# Designing a minibinder for the Obg G domain

The target is the OBG-type G domain of the GTPase Obg from Moorella thermoacetica.

Target sequence: ADVGLIGLPNAGKSTLLARISAARPKIADYPFTTLTPNLGVVRLEDGDSFVVADIPGLIAGAHQGAGLGLKFLRHIERTRVLVHVLDTSQPGEDVLAGWRTVNDELAHYNPELARRPQVVAANKMDIPGGEEKVAFLRERLGDSYRIFPISAATGEGVQELLYHVSGLLA

Starting binder sequence: SFEEEFNDLWEEFVDVLEEGDNRRALERILRKLQRLYRRLKRRYRSASGAERERIREMMKDVKTLIDVVIHRLRKLQ

This is the structural model for those sequences.
Amino acid sequence: ADVGLIGLPNAGKSTLLARISAARPKIADYPFTTLTPNLGVVRLEDGDSFVVADIPGLIAGAHQGAGLGLKFLRHIERTRVLVHVLDTSQPGEDVLAGWRTVNDELAHYNPELARRPQVVAANKMDIPGGEEKVAFLRERLGDSYRIFPISAATGEGVQELLYHVSGLLA
Amino acid sequence: SFEEEFNDLWEEFVDVLEEGDNRRALERILRKLQRLYRRLKRRYRSASGAERERIREMMKDVKTLIDVVIHRLRKLQ
């Protein structure tokens, strides 16, 4: 993938992937055993496109031993930019602890990948209290990481995030 | 099936994008997508109900990929 989503379970990675994907394999009523739930093609309004992946999902899939392992690993290894999705509905210290945990786990998995450029998507801004959490995160992380307040559920803030990420890929 | 053919082309397209654009590979994918689109359009005319809706959604996804491939080919010129 060009862009990798990382974050704790239930941070909203799959909701975000579904929202930003313009074209995906068909998986609804058919038995597909593919990369499908973990990859998407994003199309920007200017016509540019890039590939996005759910990195934890690809890592889990690579361990399934179904003959697709090398393909999953290839997509992981090609990732150039990370989007760390955080659940801002949680207490600020828990959000920050989760951020550290995900980065530590990624570094153990693949130190090179863990050092790729990272932006933060402060997700679930549709839930009250998000602005205070964004301010908290900017105070702690903002010197090193660009932070985008978003809602994967409503789409708010997502276009700004995508265009920033597209610029990092250029 | 149409779904299998689409999924195969989608995976081929993702591989090309990740490895870097290749005019020959993009042109091959474009021809296959255009052929798939024409077959879906023909099937759409005779389909009804849920099948018609399913084909319509697949046509939208195929058209999106076609537009993306054309855009990338244009940038290579």
């Amino acid at each position: 993938a060009d862009v990798g989503l990382i974050g704790l379970p239930n941070a909203g990675k799959s909701t975000l992937l579904a929202r930003i994907s313009a074209a995906r394999p068909k998986i609804a009523d058919y038995p597909f055993t593919t990369l499908t739930p973990n990859l998407g093609v994003v199309r920007l309004e200017d016509g540019d496109s890039f590939v996005v992946a759910d990195i934890p999902g690809l890592i889990a899939g690579a361990h399934q031993g179904a003959g697709l392992g090398l393909k999953f690993l290839r997509h992981i290894e090609r990732t150039r930019v990370l989007v760390h999705v955080l659940d801002t509905s949680q207490p600020g210290e828990d959000v920050l602890a989760g951020w550290r945990t995900v980065n530590d786990e990624l570094a153990h998995y693949n130190p090179e990948l863990a050092r790729r450029p990272q932006v933060v998507a402060a997700n679930k801004m549709d839930i009250p209290g998000g602005e205070e959490k964004v301010a908290f995160l900017r105070e702690r992380l903002g010197d090193s990481y660009r932070i985008f307040p978003i809602s994967a559920a409503t789409g708010e803030g997502v276009q700004e995030l995508l265009y920033h990420v597209s610029g990092l890929l250029a | 099936s149409f779904e299998e053919e689409f999924n195969d082309l989608w995976e081929e397209f993702v591989d090309v994008l990740e490895e870097g654009d290749n005019r020959r590979a993009l042109e091959r994918i474009l021809r296959k997508l255009q052929r798939l689109y024409r077959r879906l359009k023909r099937r759409y005319r005779s389909a009804s109900g849920a099948e018609r809706e399913r084909i319509r959604e697949m046509m939208k996804d195929v058209k999106t990929l076609i537009d993306v491939v054309i855009h990338r080919l244009r940038k290579l010129q």

Every verdict on binding here is computed from a predicted structure, so neither structures nor outcomes are measurements.

## E11Y+T64Y

Problem: The starting binder is our reference. Its Glu11 forms a salt bridge with target Lys71, and its Thr64 rests against target Ala22. What happens if both become tyrosine?

Solution: The mutant is predicted to bind far worse and cannot be placed reliably on the target. Lost charge pairing or added bulk could be responsible, at either position.

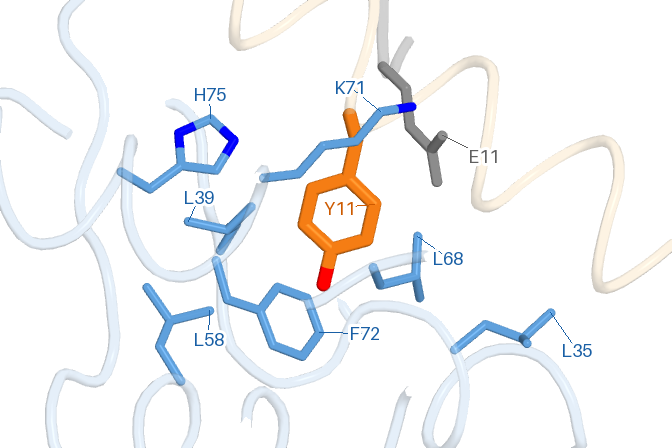
E11Y near target Leu35, Lys71 and His75, with the old side chain gray, the new one orange and target residues blue. Each close-up shows one of several predicted models, with close polar atoms joined by dashes; the text follows the consensus of the predictions, so the two can differ.

## E18H+R54G

Problem: Binder Glu18 hydrogen-bonds to target Ala1 and His75, touches Val51 and pairs with Arg78. Binder Arg54 has no lasting target contact. How do histidine and glycine compare?

Solution: Predicted binding is about unchanged, and the reference stays. His18 touches only target Arg78, but new links from binder Glu11 and Asp15 to target His75 and Arg78 may compensate.

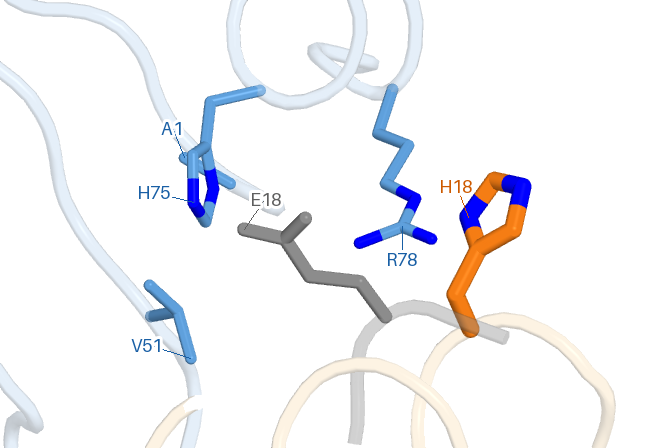
E18H beside target Ala1, Val51, His75 and Arg78.

## L17V

Problem: Leu17, in the binder's first helix, lies against target Val51. What does a shorter hydrophobic side chain do?

Solution: This mutant is predicted to bind far more tightly and becomes the reference. Val17 still meets target Val51. Perhaps the smaller residue lets the helix settle better, though the contacts do not explain so large a gain.

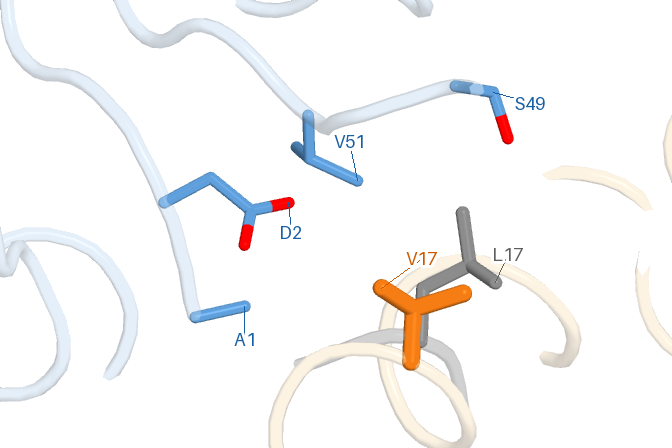
L17V near target Ala1, Asp2, Ser49 and Val51.

## W10F

Problem: Binder Trp10 covers target Ala23 to Pro25 and Leu39 to Val41, and hydrogen-bonds to the Ala23 backbone. How does phenylalanine fare there?

Solution: The predicted effect is positive, and W10F joins L17V in the reference. Phe10 covers the same patch without the hydrogen bond, while binder Val68 gains contact with target Val41. A compact, nonpolar ring seems to fit best.

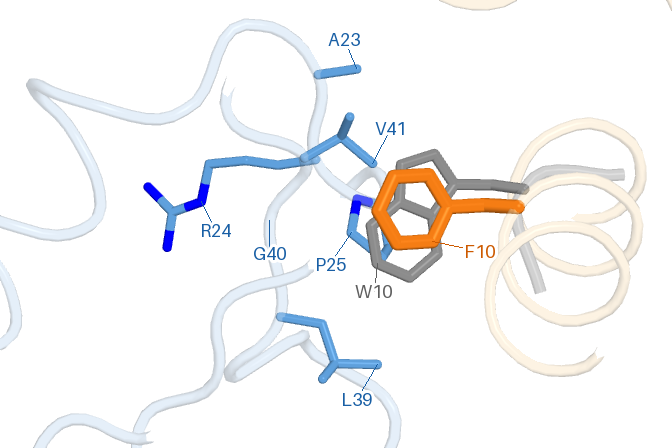
W10F against target Ala23 to Pro25 and Leu39 to Val41.

## N7W

Problem: Binder Asn7 touches target Pro25 and hydrogen-bonds to the backbone of neighbouring Lys26. What if tryptophan takes its place?

Solution: We expect a much weaker binder. Trp7 touches both residues but loses the bond, and binder Glu3 and Phe6 lose contact with target Lys26. The large ring probably disturbs the fit along this loop.

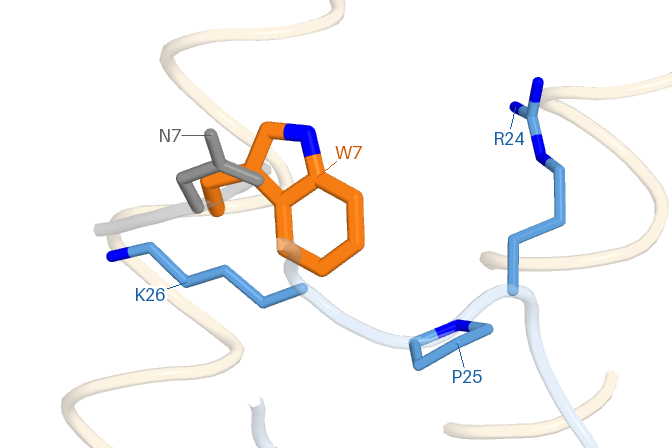
N7W beside target Arg24, Pro25 and Lys26.

## E18S

Problem: Binder Glu18 links the target's Ala1 backbone, His75 and Arg78. What follows from shortening it to serine?

Solution: The mutant is predicted to bind more weakly. Ser18 retains only a contact with target Arg78, apparently lacking the reach and charge for glutamate's polar network.

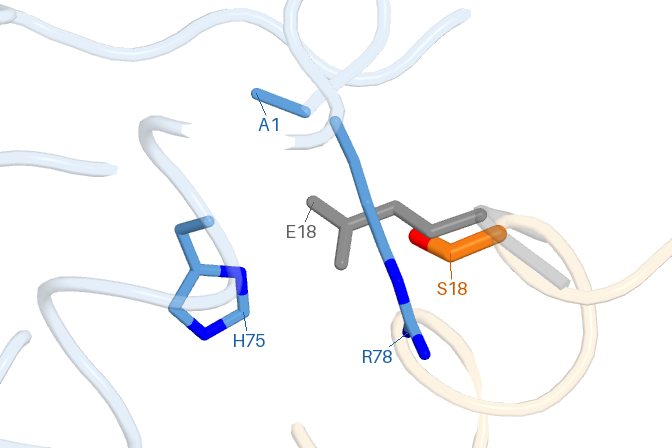
E18S near target Ala1, His75 and Arg78.

## D61L

Problem: Asp61, in the binder's third helix, forms a salt bridge with target Lys26. What does leucine do here?

Solution: The change is predicted to be harmless, without gain, and is not kept. Leu61 lies against target Lys26, so nonpolar contact may offset the lost charge pair.

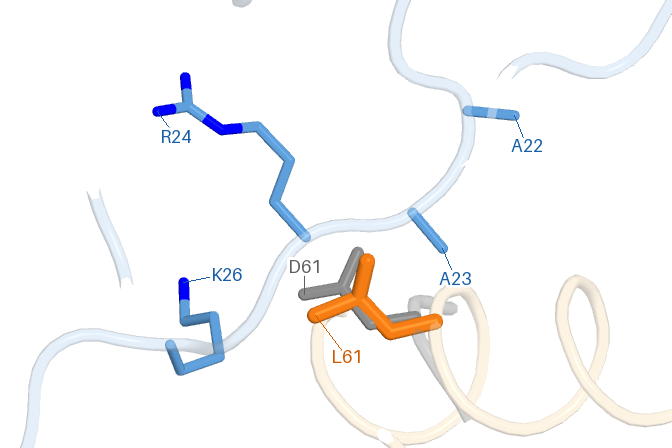
D61L near target Ala22, Ala23, Arg24 and Lys26.

## E11D+D15H

Problem: Binder Glu11 pairs with target Lys71, while binder Asp15 grazes target His75 and Arg78. What if we shorten the first and make the second histidine?

Solution: The predicted effect is strongly negative. Asp11 pairs with target Lys26 instead, His15 has no stable partner, and binder Glu3, Phe6 and Asn7 lose loop contacts. The helix may have shifted, but neither change can be singled out.

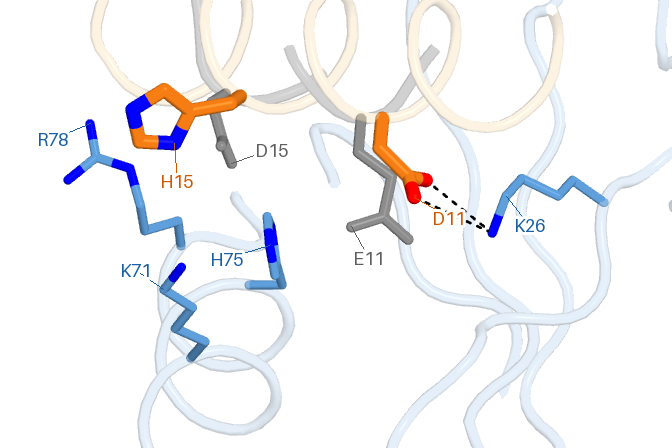
E11D+D15H with target Lys26, Lys71, His75 and Arg78.

## E3L

Problem: Near the binder's N-terminus, Glu3 leans on target Lys26. Does swapping it for leucine matter?

Solution: Predicted binding hardly moves, so Glu3 stays. Leu3 reaches target Lys26 and Ala28, while binder Met58 loses contact with that lysine. The charge here appears dispensable.

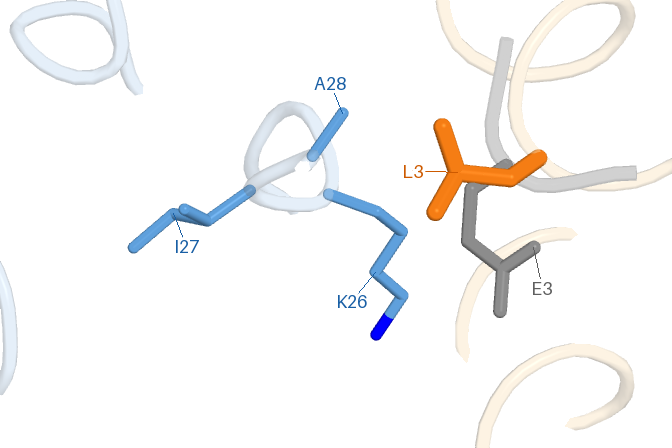
E3L beside target Lys26, Ile27 and Ala28.

## V14N+E18F

Problem: Binder Val14 sits against target Val51, and binder Glu18 bonds with target Ala1, His75 and Arg78. What comes of making the first polar and the second aromatic?

Solution: This pair is predicted to be very harmful. Asn14 hydrogen-bonds to target Ala1 and His75 but leaves Val51, and binder Phe18 merely touches target Arg78. The new bonds seemingly cannot repay the lost hydrophobic contact and charge pairing.

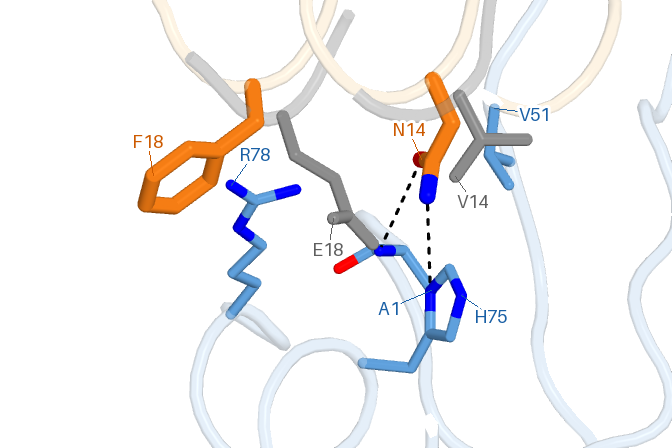
V14N+E18F with target Ala1, Val51, His75 and Arg78.

## E4W+D67W

Problem: Binder Glu4 has no regular target partner, and binder Asp67 only brushes target Arg43. What do two tryptophans do?

Solution: The mutant is expected to bind about as well, and the reference stands. Trp4 reaches target Tyr30 and Pro31, while Trp67 still scarcely meets target Arg43. Extra contact at the rim need not improve predicted binding.

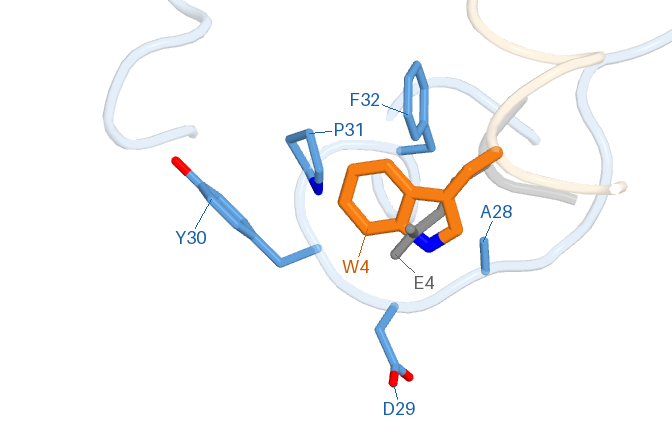
E4W beside the target loop from Ala28 to Phe32.

## D61Q

Problem: Return to binder Asp61 and its salt bridge with target Lys26. How does neutral glutamine compare?

Solution: The predicted effect is negligible, and Asp61 stays. Gln61 hydrogen-bonds to the backbone of target Arg24 instead. Like leucine, it suggests that this salt bridge is replaceable.

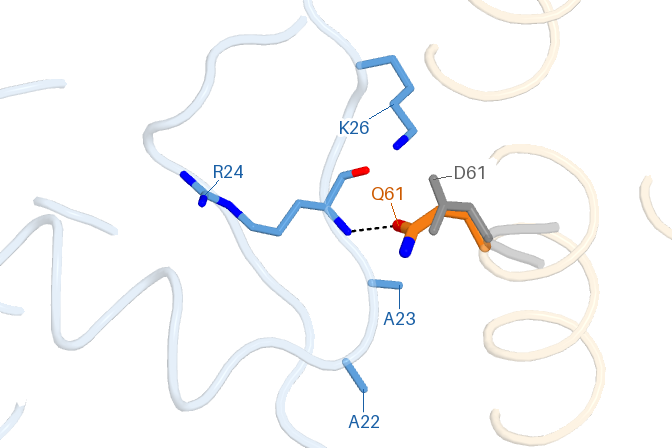
D61Q near target Ala22, Ala23, Arg24 and Lys26.

## D15Q+R72E

Problem: Binder Asp15 skims target His75 and Arg78, and binder Arg72 hydrogen-bonds to the backbone and side chain of target Ser49. What if we neutralize the first charge and reverse the second?

Solution: The mutant is predicted to bind far more weakly, with no dependable docked arrangement. Glutamate cannot donate arginine's hydrogen bonds and might be repelled by target Asp48, although D15Q could also contribute.

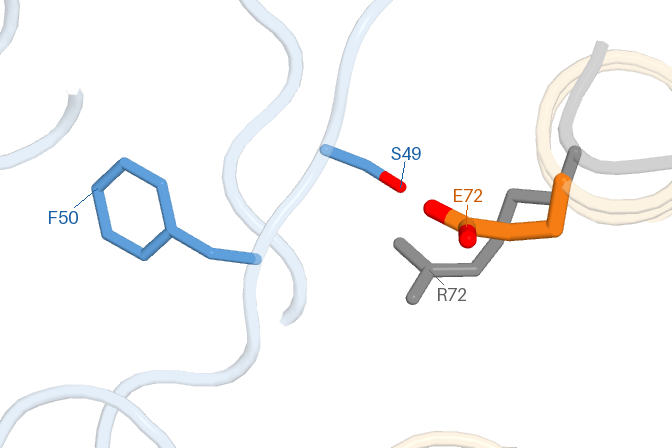
R72E near target Ser49 and Phe50, with the mutant overlaid on the reference's pose.

## E18Q

Problem: Binder Glu18 hydrogen-bonds to target Ala1 and His75 and pairs with Arg78. What happens with glutamine, similar in shape but uncharged?

Solution: A weaker binder is expected. Gln18 touches target Ala1 and Arg78 without the hydrogen bonds or salt bridge, so length alone seems insufficient. Histidine was tolerated, but in an earlier reference, alongside R54G and with possible help from neighbours.

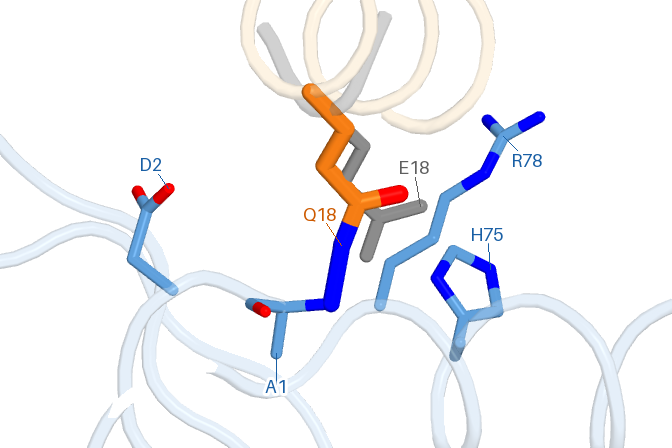
E18Q near target Ala1, Asp2, His75 and Arg78.

## R72M

Problem: Binder Arg72 holds target Ser49 through hydrogen bonds. How does methionine, long but nonpolar, fare?

Solution: The change is predicted to be harmful. Met72 hardly reaches target Ser49, and binder Val68 loses target Val41. Arginine's hydrogen-bonding tip probably matters, consistent with the mutant containing R72E.

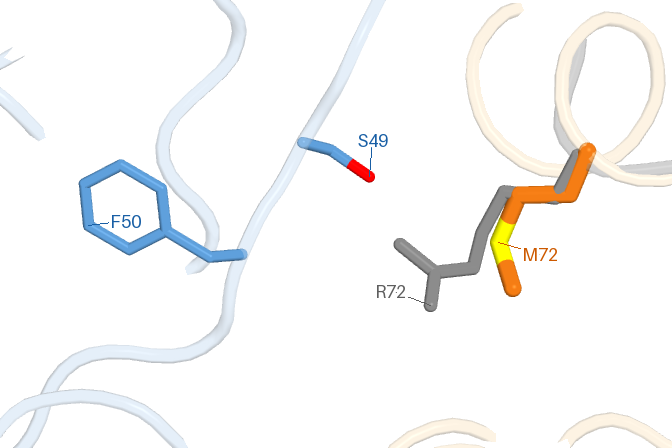
R72M beside target Ser49 and Phe50.

## F10Y+V68L

Problem: Binder Phe10 covers target Ala23 to Pro25 and Leu39 to Val41, and binder Val68 touches target Val41, Arg43 and Ser49. What if each grows a little?

Solution: The mutant is predicted to bind worse. Tyr10 hydrogen-bonds to the target backbone at Ala23 and Val41 but loses Leu39 and Gly40. Binder Leu68 keeps only target Arg43. Poorer packing at either site may outweigh the new bonds.

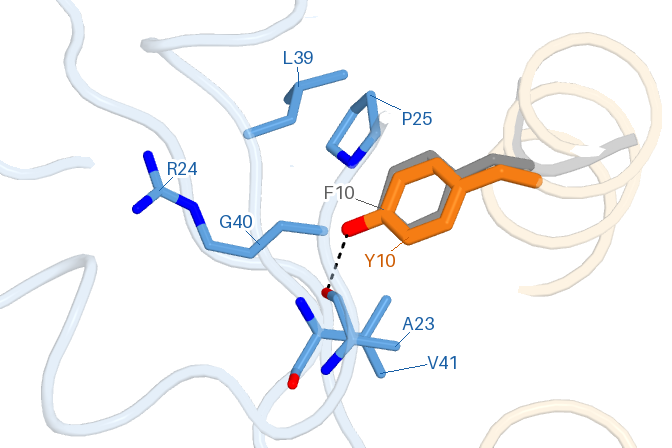
F10Y against target Ala23 to Pro25 and Leu39 to Val41.

## F6Y+M58L

Problem: Binder Phe6 and Met58, on the first and third helices, both touch target Lys26. What do tyrosine and leucine do there?

Solution: The mutant is predicted to bind better and becomes the reference. Tyr6 lies along target Arg24 to Lys26 and hydrogen-bonds to the Arg24 backbone, while binder Leu58 keeps the lysine contact. The added hydroxyl is a plausible cause, but neither change is tested alone.

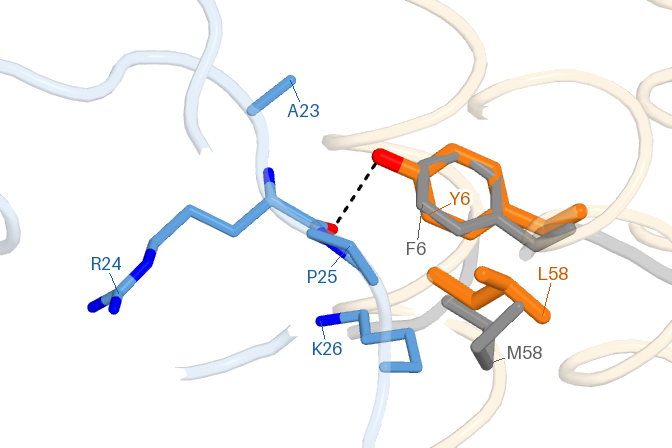
F6Y+M58L beside target Ala23, Arg24, Pro25 and Lys26.

## What the target wants from a binder

The best design carries F6Y+W10F+L17V+M58L. Its interface is modelled confidently, and it is predicted to bind far more tightly than the start.

Final binder sequence: SFEEEYNDLFEEFVDVVEEGDNRRALERILRKLQRLYRRLKRRYRSASGAERERIRELMKDVKTLIDVVIHRLRKLQ

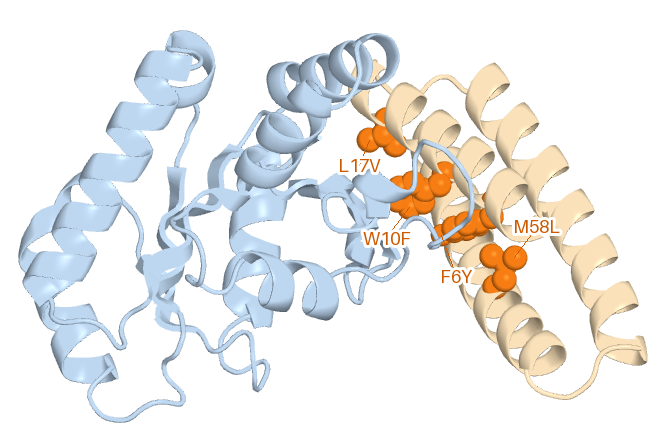
The final complex, with the target pale blue, the binder pale orange and the changed side chains as orange spheres.

The predictions favor a compact hydrophobic centre on the binder's first helix: Phe10 against target Ala23 to Pro25 and Leu39 to Val41, and Val17, probably with Val14, against target Val51. Around it they favor well-placed polar groups: binder Asn7 for the target's Lys26 backbone, binder Glu18 for target Ala1, His75 and Arg78, and binder Arg72 for target Ser49. Binder Tyr6 and Leu58 are favored as a pair. Binder Glu11, facing target Lys71, looks worth keeping, though it is changed only in double mutants.

Binder positions 3, 4, 61 and 67 tolerate the replacements tried, without predicted gain. The predictions discourage tryptophan at 7, serine or glutamine at 18, removing arginine at 72, and enlarging 10 and 68 together.